A minibinder against a bacterial thioesterase domain

The starting design is a 63-residue minibinder that lays its first strand along a strand of its target, a thioesterase domain-containing protein from a Deltaproteobacteria bacterium, and rests two helices on the surface alongside. All structures and changes in binding described here come from computation, not from measurement.

Target sequence: MPVKAKKLESFFPEGKCFFCGPKNPLGLHLTFESLGGDPEELRSIMTPPEHMTGFGNIFHGGFQSALLDEIMGWCTLHSTGKVGLTHSLSIELKKPVYVGKPIELRCRIKEHRKRKVELEGELLDEAGEVCATARGIYLTMDVDKFEKLTGVRPKTGG

Starting binder: QLPFKSATIDIRLIFEGKFISEDEIIKLLDEFDKEDDPNSEAGKKLKKIIDNQFVFYFEVKFN

Folding the sequences together gives this model.
């Protein structure tokens, strides 16, 4: 039997991030699920809207990069309990992805040593083909320290 | 319909017009942990990085 996906609660329920913010009226309102496993794997399913087109009806590569960054940030915070600050991200666009057709984002931690989290992720089309791959480096900050600097505290762990 | 078969996008953090290394960020984070003061040199730099929404360099290579 397949492992049941578990929906993650929003880390910023009043947030206005274009990608995941629940309160951005023009946003994508992305949601994320944990698939469990070791390493724990997150996923997000969405259909790129037509206004995010690049060449022709191809889903813009910049938005694909932003989605992969978003799920990696969620994966870092969920898996470590610490805010991940994006340092670098490398994406390979392998196959076209089309607006109007559902896609799946996947992400997991490849290596975690002290403050450094190395993540890997993929973007899959509706047929399950890998259309993009990513590797990212995220550097962690304790939520208390992040709040001290920004005045914002992610809602974590209950 | 694409003019190319694949593309690679590399994204790297920039601060004040220069690449900032993993080690430099880690040093700021470690210093801020010790000093625990938003007004310290480390605290002020970290806040600028966060407030500027991580200004990034994009490099795209088509294959």
């Amino acid at each position: 039997m397949p492992v049941k996906a578990k929906k993650l609660e929003s880390f910023f329920p009043e947030g206005k991030c274009f990608f995941c913010g629940p309160k951005n009226p023009l946003g994508l309102h992305l949601t994320f699920e944990s698939l469990g496993g070791d390493p724990e794997e997150l996923r997000s399913i969405m259909t790129p809207p037509e206004h995010m087109t690049g060449f022709g009806n191809i889903f813009h590569g910049g938005f694909q990069s932003a989605l992969l960054d978003e799920i990696m940030g969620w994966c870092t915070l969920h898996s470590t309990g610490k805010v991940g600050l994006t340092h670098s991200l490398s994406i390979e666009l392998k196959k076209p992805v089309y607006v109007g057709k559902p896609i799946e984002l996947r992400c997991r931690i490849k290596e975690h040593r002290k403050r450094k989290v190395e993540l890997e992720g993929e973007l899959l089309d509706e047929a399950g083909e890998v259309c993009a791959t990513a590797r990212g480096i995220y550097l962690t900050m304790d939520v208390d320290k992040f709040e001290k600097l920004t005045g914002v505290r992610p809602k974590t762990g209950g | 319909q694409l003019p190319f078969k694949s593309a690679t996008i590399d994204i790297r953090l920039i601060f004040e017009g220069k690449f900032i290394s993993e080690d430099e960020i880690i040093k700021l984070l470690d210093e801020f942990d010790k000093e625990d003061d938003p007004n310290s040199e480390a605290g002020k730099k970290l806040k600028k990085i966060i407030d500027n929404q991580f200004v990034f360099y994009f490099e795209v290579k088509f294959n």

Binder residues A7, I9, I11 and L13 form backbone hydrogen bonds with target residues L93, I91, L89 and H87, respectively. The binder's first helix brings E22 to target K116, and D30 and D33 to target R115, while its second covers target M141, F146, L149 and T150. Each round mutates the parent sequence, the best binder so far.

The binder with Q1N, P38V and V55L is predicted to match the parent sequence. In a binder loop, valine 38 keeps the proline's contact with target K148 and adds L149, with no evident benefit. Neither of the other new residues engages the target steadily.

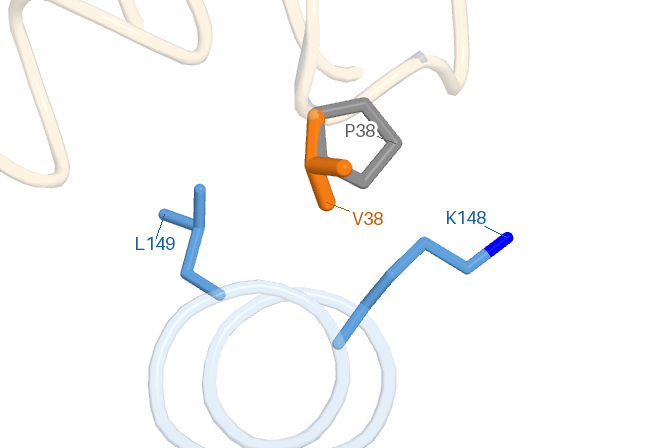
P38V beside target K148 and L149, with the old side chain in gray, the new one in orange and target residues in blue. The close-ups each come from a single predicted structure, whose polar contacts are dashed; the text counts only contacts that most of the models share.

If Q1M, F4H, F32Y and D33E are introduced, the binder is expected to bind equally well. In the first helix, Y32 hydrogen-bonds to the target backbone at K145 and L149 but leaves K148, and E33 retains the salt bridge to target R115. Gains and losses may cancel. Binder positions 1 and 4 remain peripheral.

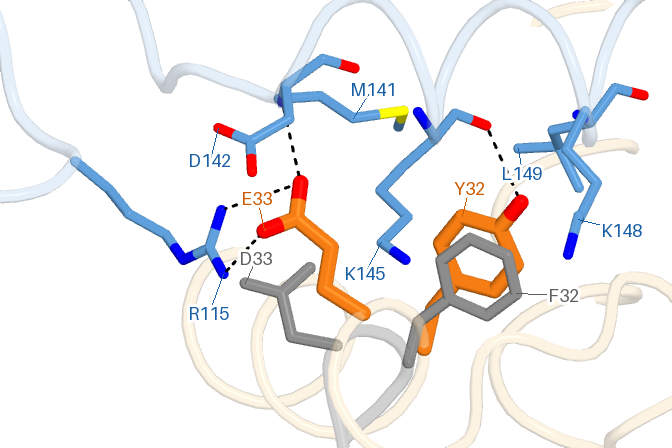
F32Y and D33E among target R115, D142, K145, K148 and L149.

Modeling suggests that, upon E22R, D30R, P38M and K47Y, the binder loses much of its affinity. The two arginines remove the salt bridges that E22 and D30 made with target K116 and R115, and R22 puts a positive charge next to the lysine. Charge reversal is the likeliest cause, although M38 also loosens the contact with target K148.

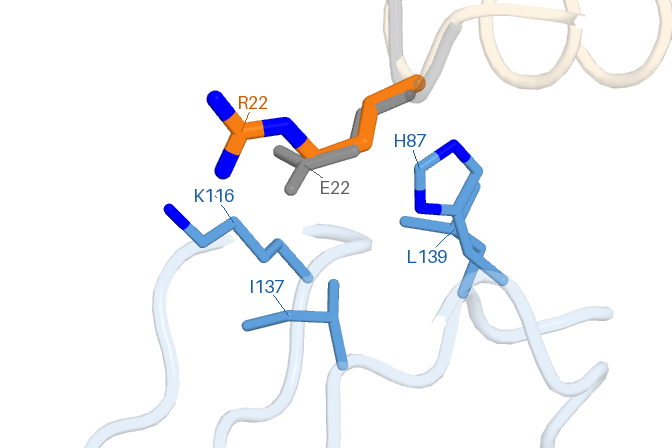
E22R near target H87, K116 and I137.

The binder with D10H, L13Y, E22S and Y57F is predicted to underperform the parent sequence. Serine 22 keeps the backbone hydrogen bond involving target H87 but reaches neither K116 nor I137. Y13 stays paired with H87 yet no longer lies snugly against it. Either loss could matter, while H10 preserves the hydrogen bond to target S90.

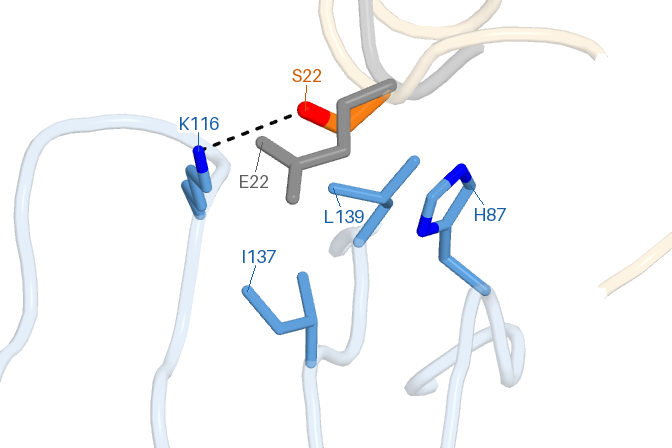
E22S with target H87, K116, I137 and L139.

With Q1V, F4V, I9H and I11H, the binder is expected to bind far more weakly. Strand pairing survives, and both histidines hydrogen-bond to target S65. They replace isoleucines that lay against target L89, I91 and L93, however, and the new bonds probably cannot repay the burial of polar rings among hydrocarbon side chains.

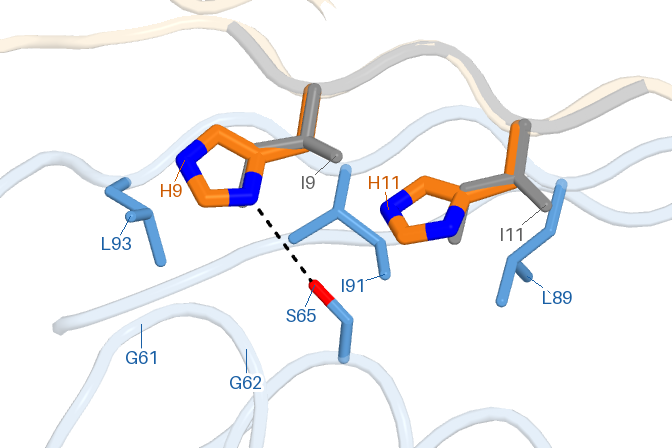
I9H and I11H facing target S65, L89, I91 and L93.

Upon L2M, A7M and I50P, modeled affinity falls sharply. M7 still touches target L93, and M2 picks up target K95 and P96. Proline 50, though, gives up the isoleucine's hold on target M141, F146 and T150. Having no backbone NH, it may also distort the binder's second helix.

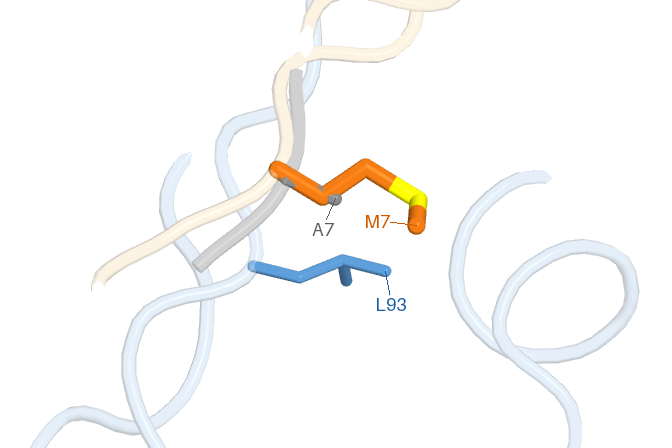
A7M next to target L93.

The binder with I9A, D10S, D30E and L46K is predicted to fall far below the parent sequence. No reliable placement on the target emerges, so the new contacts are unknown. Plausibly, alanine is too small to cover target I91 and L93, and lysine is ill suited to the nonpolar site that L46 occupied beside target M141 and L149.

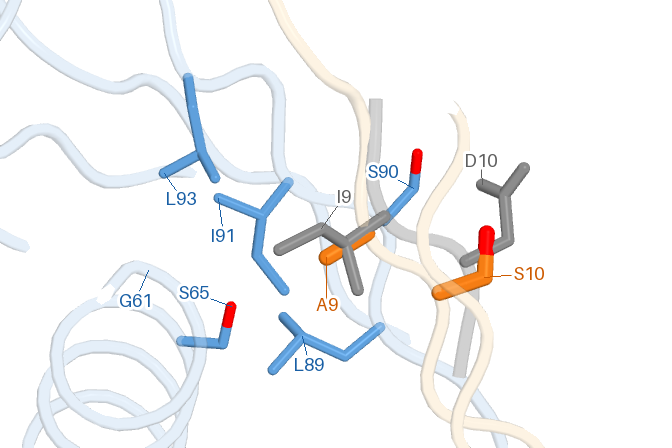
I9A and I9's neighbor mutation D10S with target L89, S90, I91 and L93.

If I9N, I20Q, E22T and L29W are made, the binder is expected to bind much worse. Its position is again uncertain. A polar residue on the strand and the loss of the acid facing target K116 are both suspects, and the effect of tryptophan in the first helix cannot be separated from theirs.

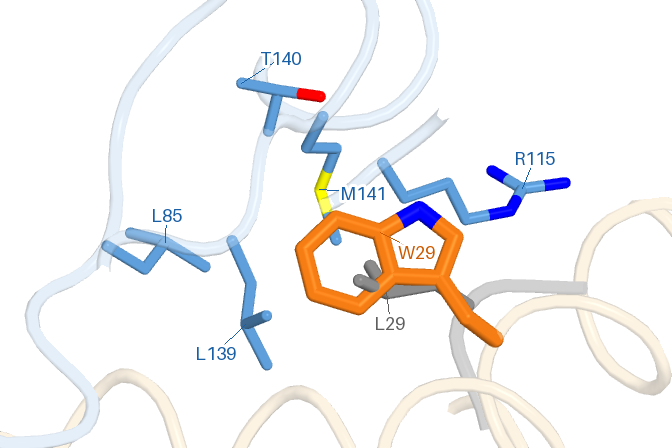
L29W with target L85, R115, L139, T140 and M141.

Modeling suggests that, upon L13M, L29F and F54G, the binder retains its affinity. M13 meets target H87 as leucine did. F29 spreads beyond target R115 and M141 to L85, L139 and T140, but binder I26 loses L139, perhaps offsetting the gain. Position 54 has no lasting contact before or after.

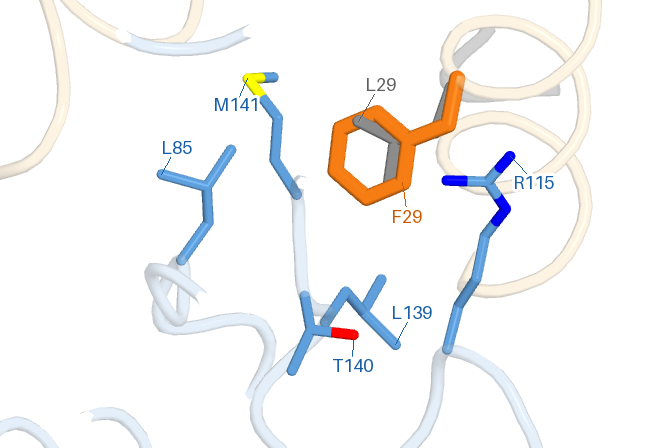
L29F against target L85, R115, L139, T140 and M141.

The binder with I11V, P38W and F54R is predicted to trail the parent sequence. V11 still pairs with and touches target L89, W38 shifts from target K148 to L149, and R54 finds no steady partner. Valine may fill the strand site less fully, but the contacts offer no clear explanation.

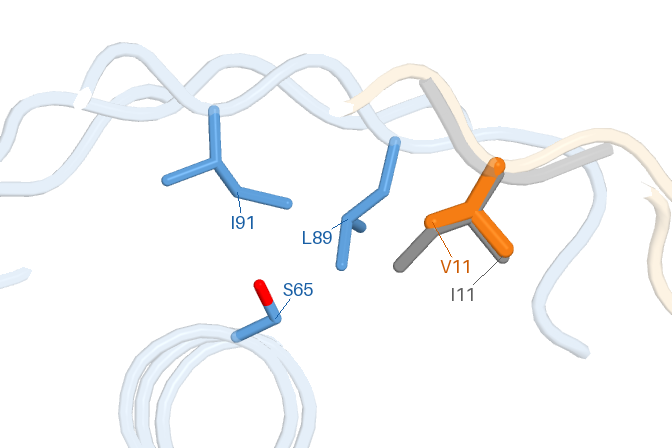
I11V near target S65, L89 and I91.

Given A7V, D10S, I25V and F56G, the binder is expected to bind about as well as before. V7 and V25 keep their respective target partners, L93 and L139. The hydrogen bond from position 10 to target S90 and the contact from 56 to target T86 disappear, while binder S6 gains a hydrogen bond to target E92. The lost contacts seem dispensable or compensated.

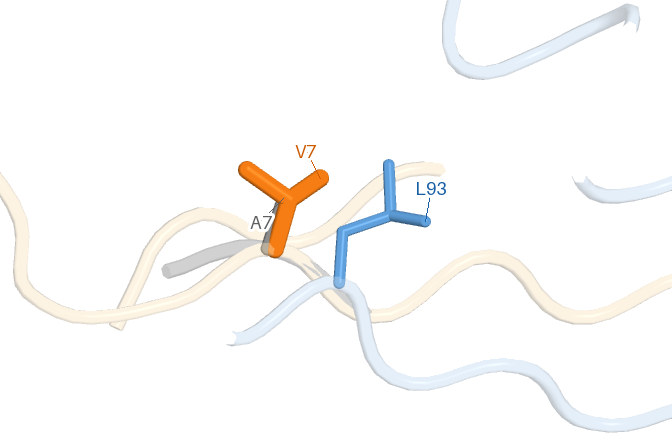
A7V beside target L93.

Upon A7V, L29M and F54G, the modeled binder gains affinity, and this becomes the parent sequence. M29 extends the leucine's reach to target L85, L139 and T140, while V7, a good strand former, stays against target L93. Phenylalanine reached the same residues without a net gain, so methionine's flexibility may give a better fit. The other two mutations have each appeared in a neutral round, which points toward L29M without isolating it.

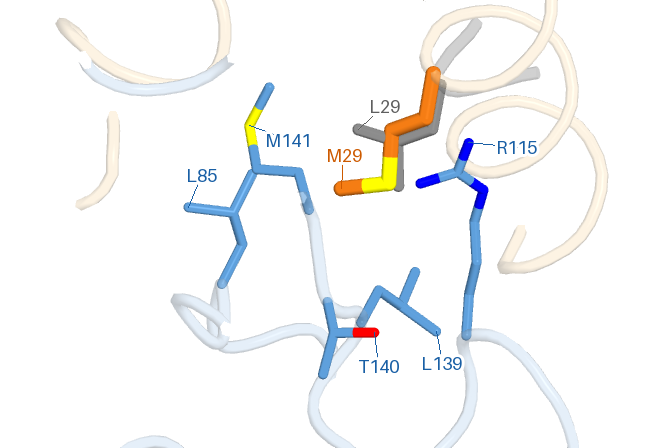
L29M against target L85, R115, L139, T140 and M141.

The binder with D10T, L13M, I25V and P38V is predicted to outbind the parent sequence, and all four mutations are carried forward. V38 adds target L149 to K148, M13 and V25 preserve their predecessors' contacts, and T10 gives up the hydrogen bond to target S90. Threonine may favor the strand conformation, but the contacts do not single out a cause.

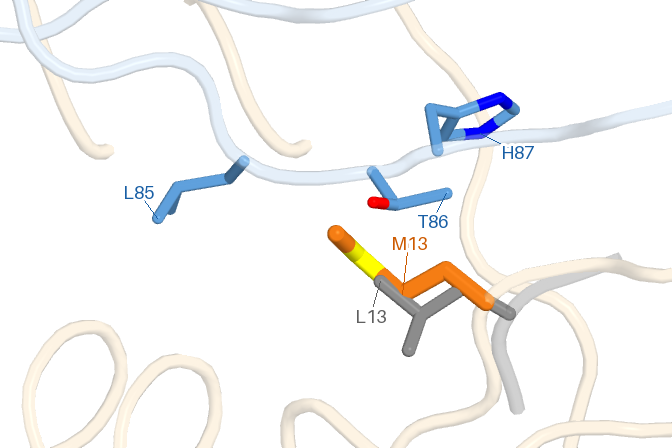
L13M alongside target L85, T86 and H87.

If I9S, R12Y and I26F are introduced, the binder is expected to bind worse. Serine 9 keeps the backbone pairing but loses the side-chain contacts with target I91 and L93. Y12 gains target S88, and F26 touches the same residues as I26. As with the other replacements at position 9, poorer hydrophobic cover is a likely cost.

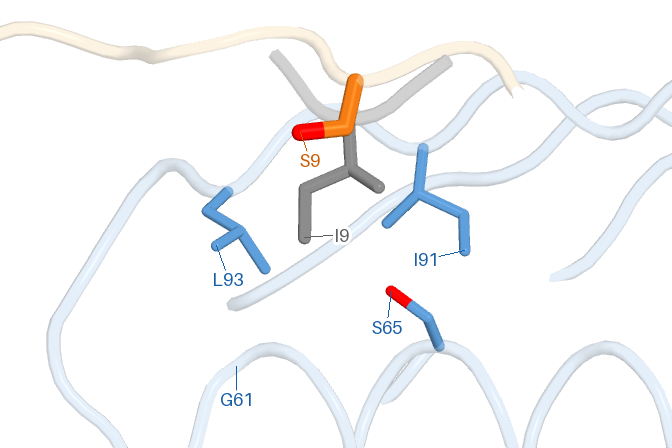
I9S near target G61, S65, I91 and L93.

Modeling suggests that, upon V7P, R12M and F32L, the binder loses affinity. L32 no longer reaches target K148, although tyrosine shed that contact too without a net penalty. P7 remains paired with target L93 but may strain the strand, and M12 only grazes the target. The cause is unresolved.

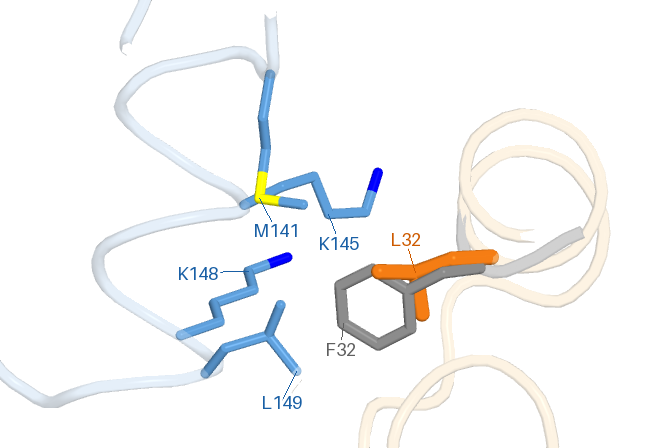
F32L among target M141, K145, K148 and L149.

The binder with T8R, E22F, I50L and F56A is predicted to bind less well than the parent sequence. R8 gains a salt bridge to target E92, and F22 adds target L139 but forfeits the salt bridge to K116. L50 trades target T150 for M141, and A56 leaves target T86. Extra nonpolar surface at position 22 appears not to replace the charge.

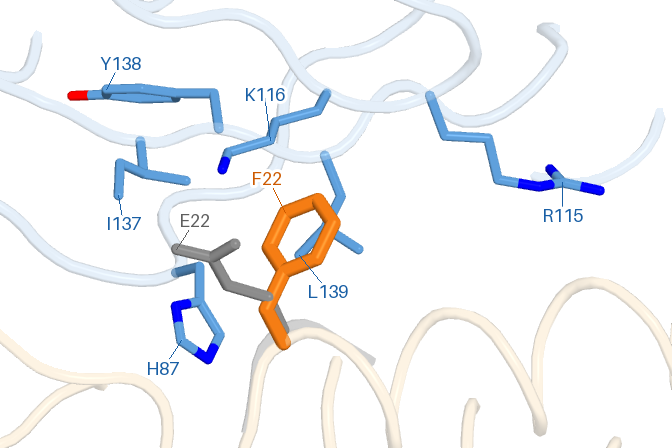
F22, from the E22F mutation, with target H87, K116, I137 and L139.

With S21E, E22R and G43P, the binder is expected to bind far worse. R22 again sets a positive charge against target K116, where glutamate formed an ion pair. E21 and P43 only brush the target, though proline may disturb the second helix, and binder L46 slips off target L149. Repulsion at position 22 would fit both rounds that place arginine there.

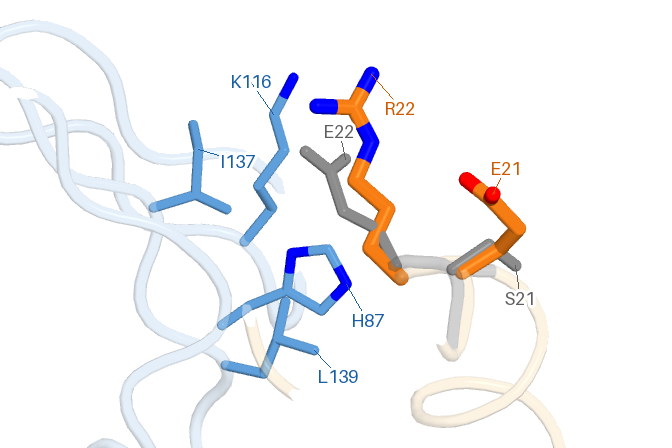
E22R and S21E near target H87, K116, I137 and L139.

The best design combines A7V, D10T, L13M, I25V, L29M, P38V and F54G. It has a confidently modeled interface and is predicted to bind better than the starting design.

Final binder: QLPFKSVTITIRMIFEGKFISEDEVIKLMDEFDKEDDVNSEAGKKLKKIIDNQGVFYFEVKFN

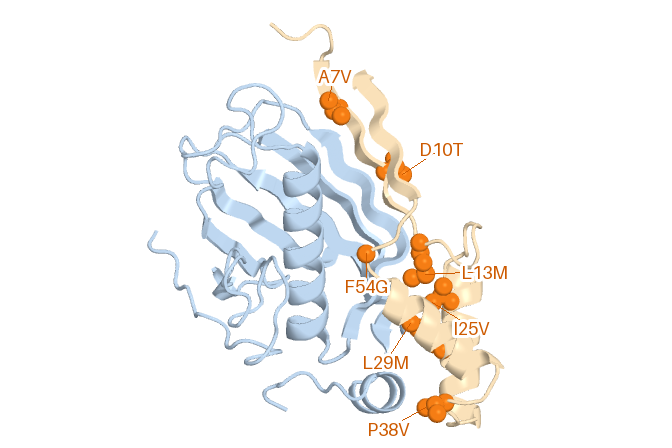
The final complex, with the target in pale blue, the binder in pale orange and side chains that differ from the start as orange spheres.

Against this target, the predictions favor a binder strand paired along target H87 to L93, with valine at 7, isoleucine at 9 and 11, and methionine or leucine at 13. They favor acids facing the target's basic residues: E22 for K116, D30 and D33 for R115, and D36 for K145 and K148. The nonpolar surface appears best served by methionine at binder position 29, an aromatic ring at 32, and aliphatic residues at 25, 26, 38, 46 and 50. Although mutations were never tested singly, the predictions argue against small or polar residues at 9, histidine at 11, proline in the pairing strand or second helix, and any loss of the acid at 22, above all its replacement by arginine.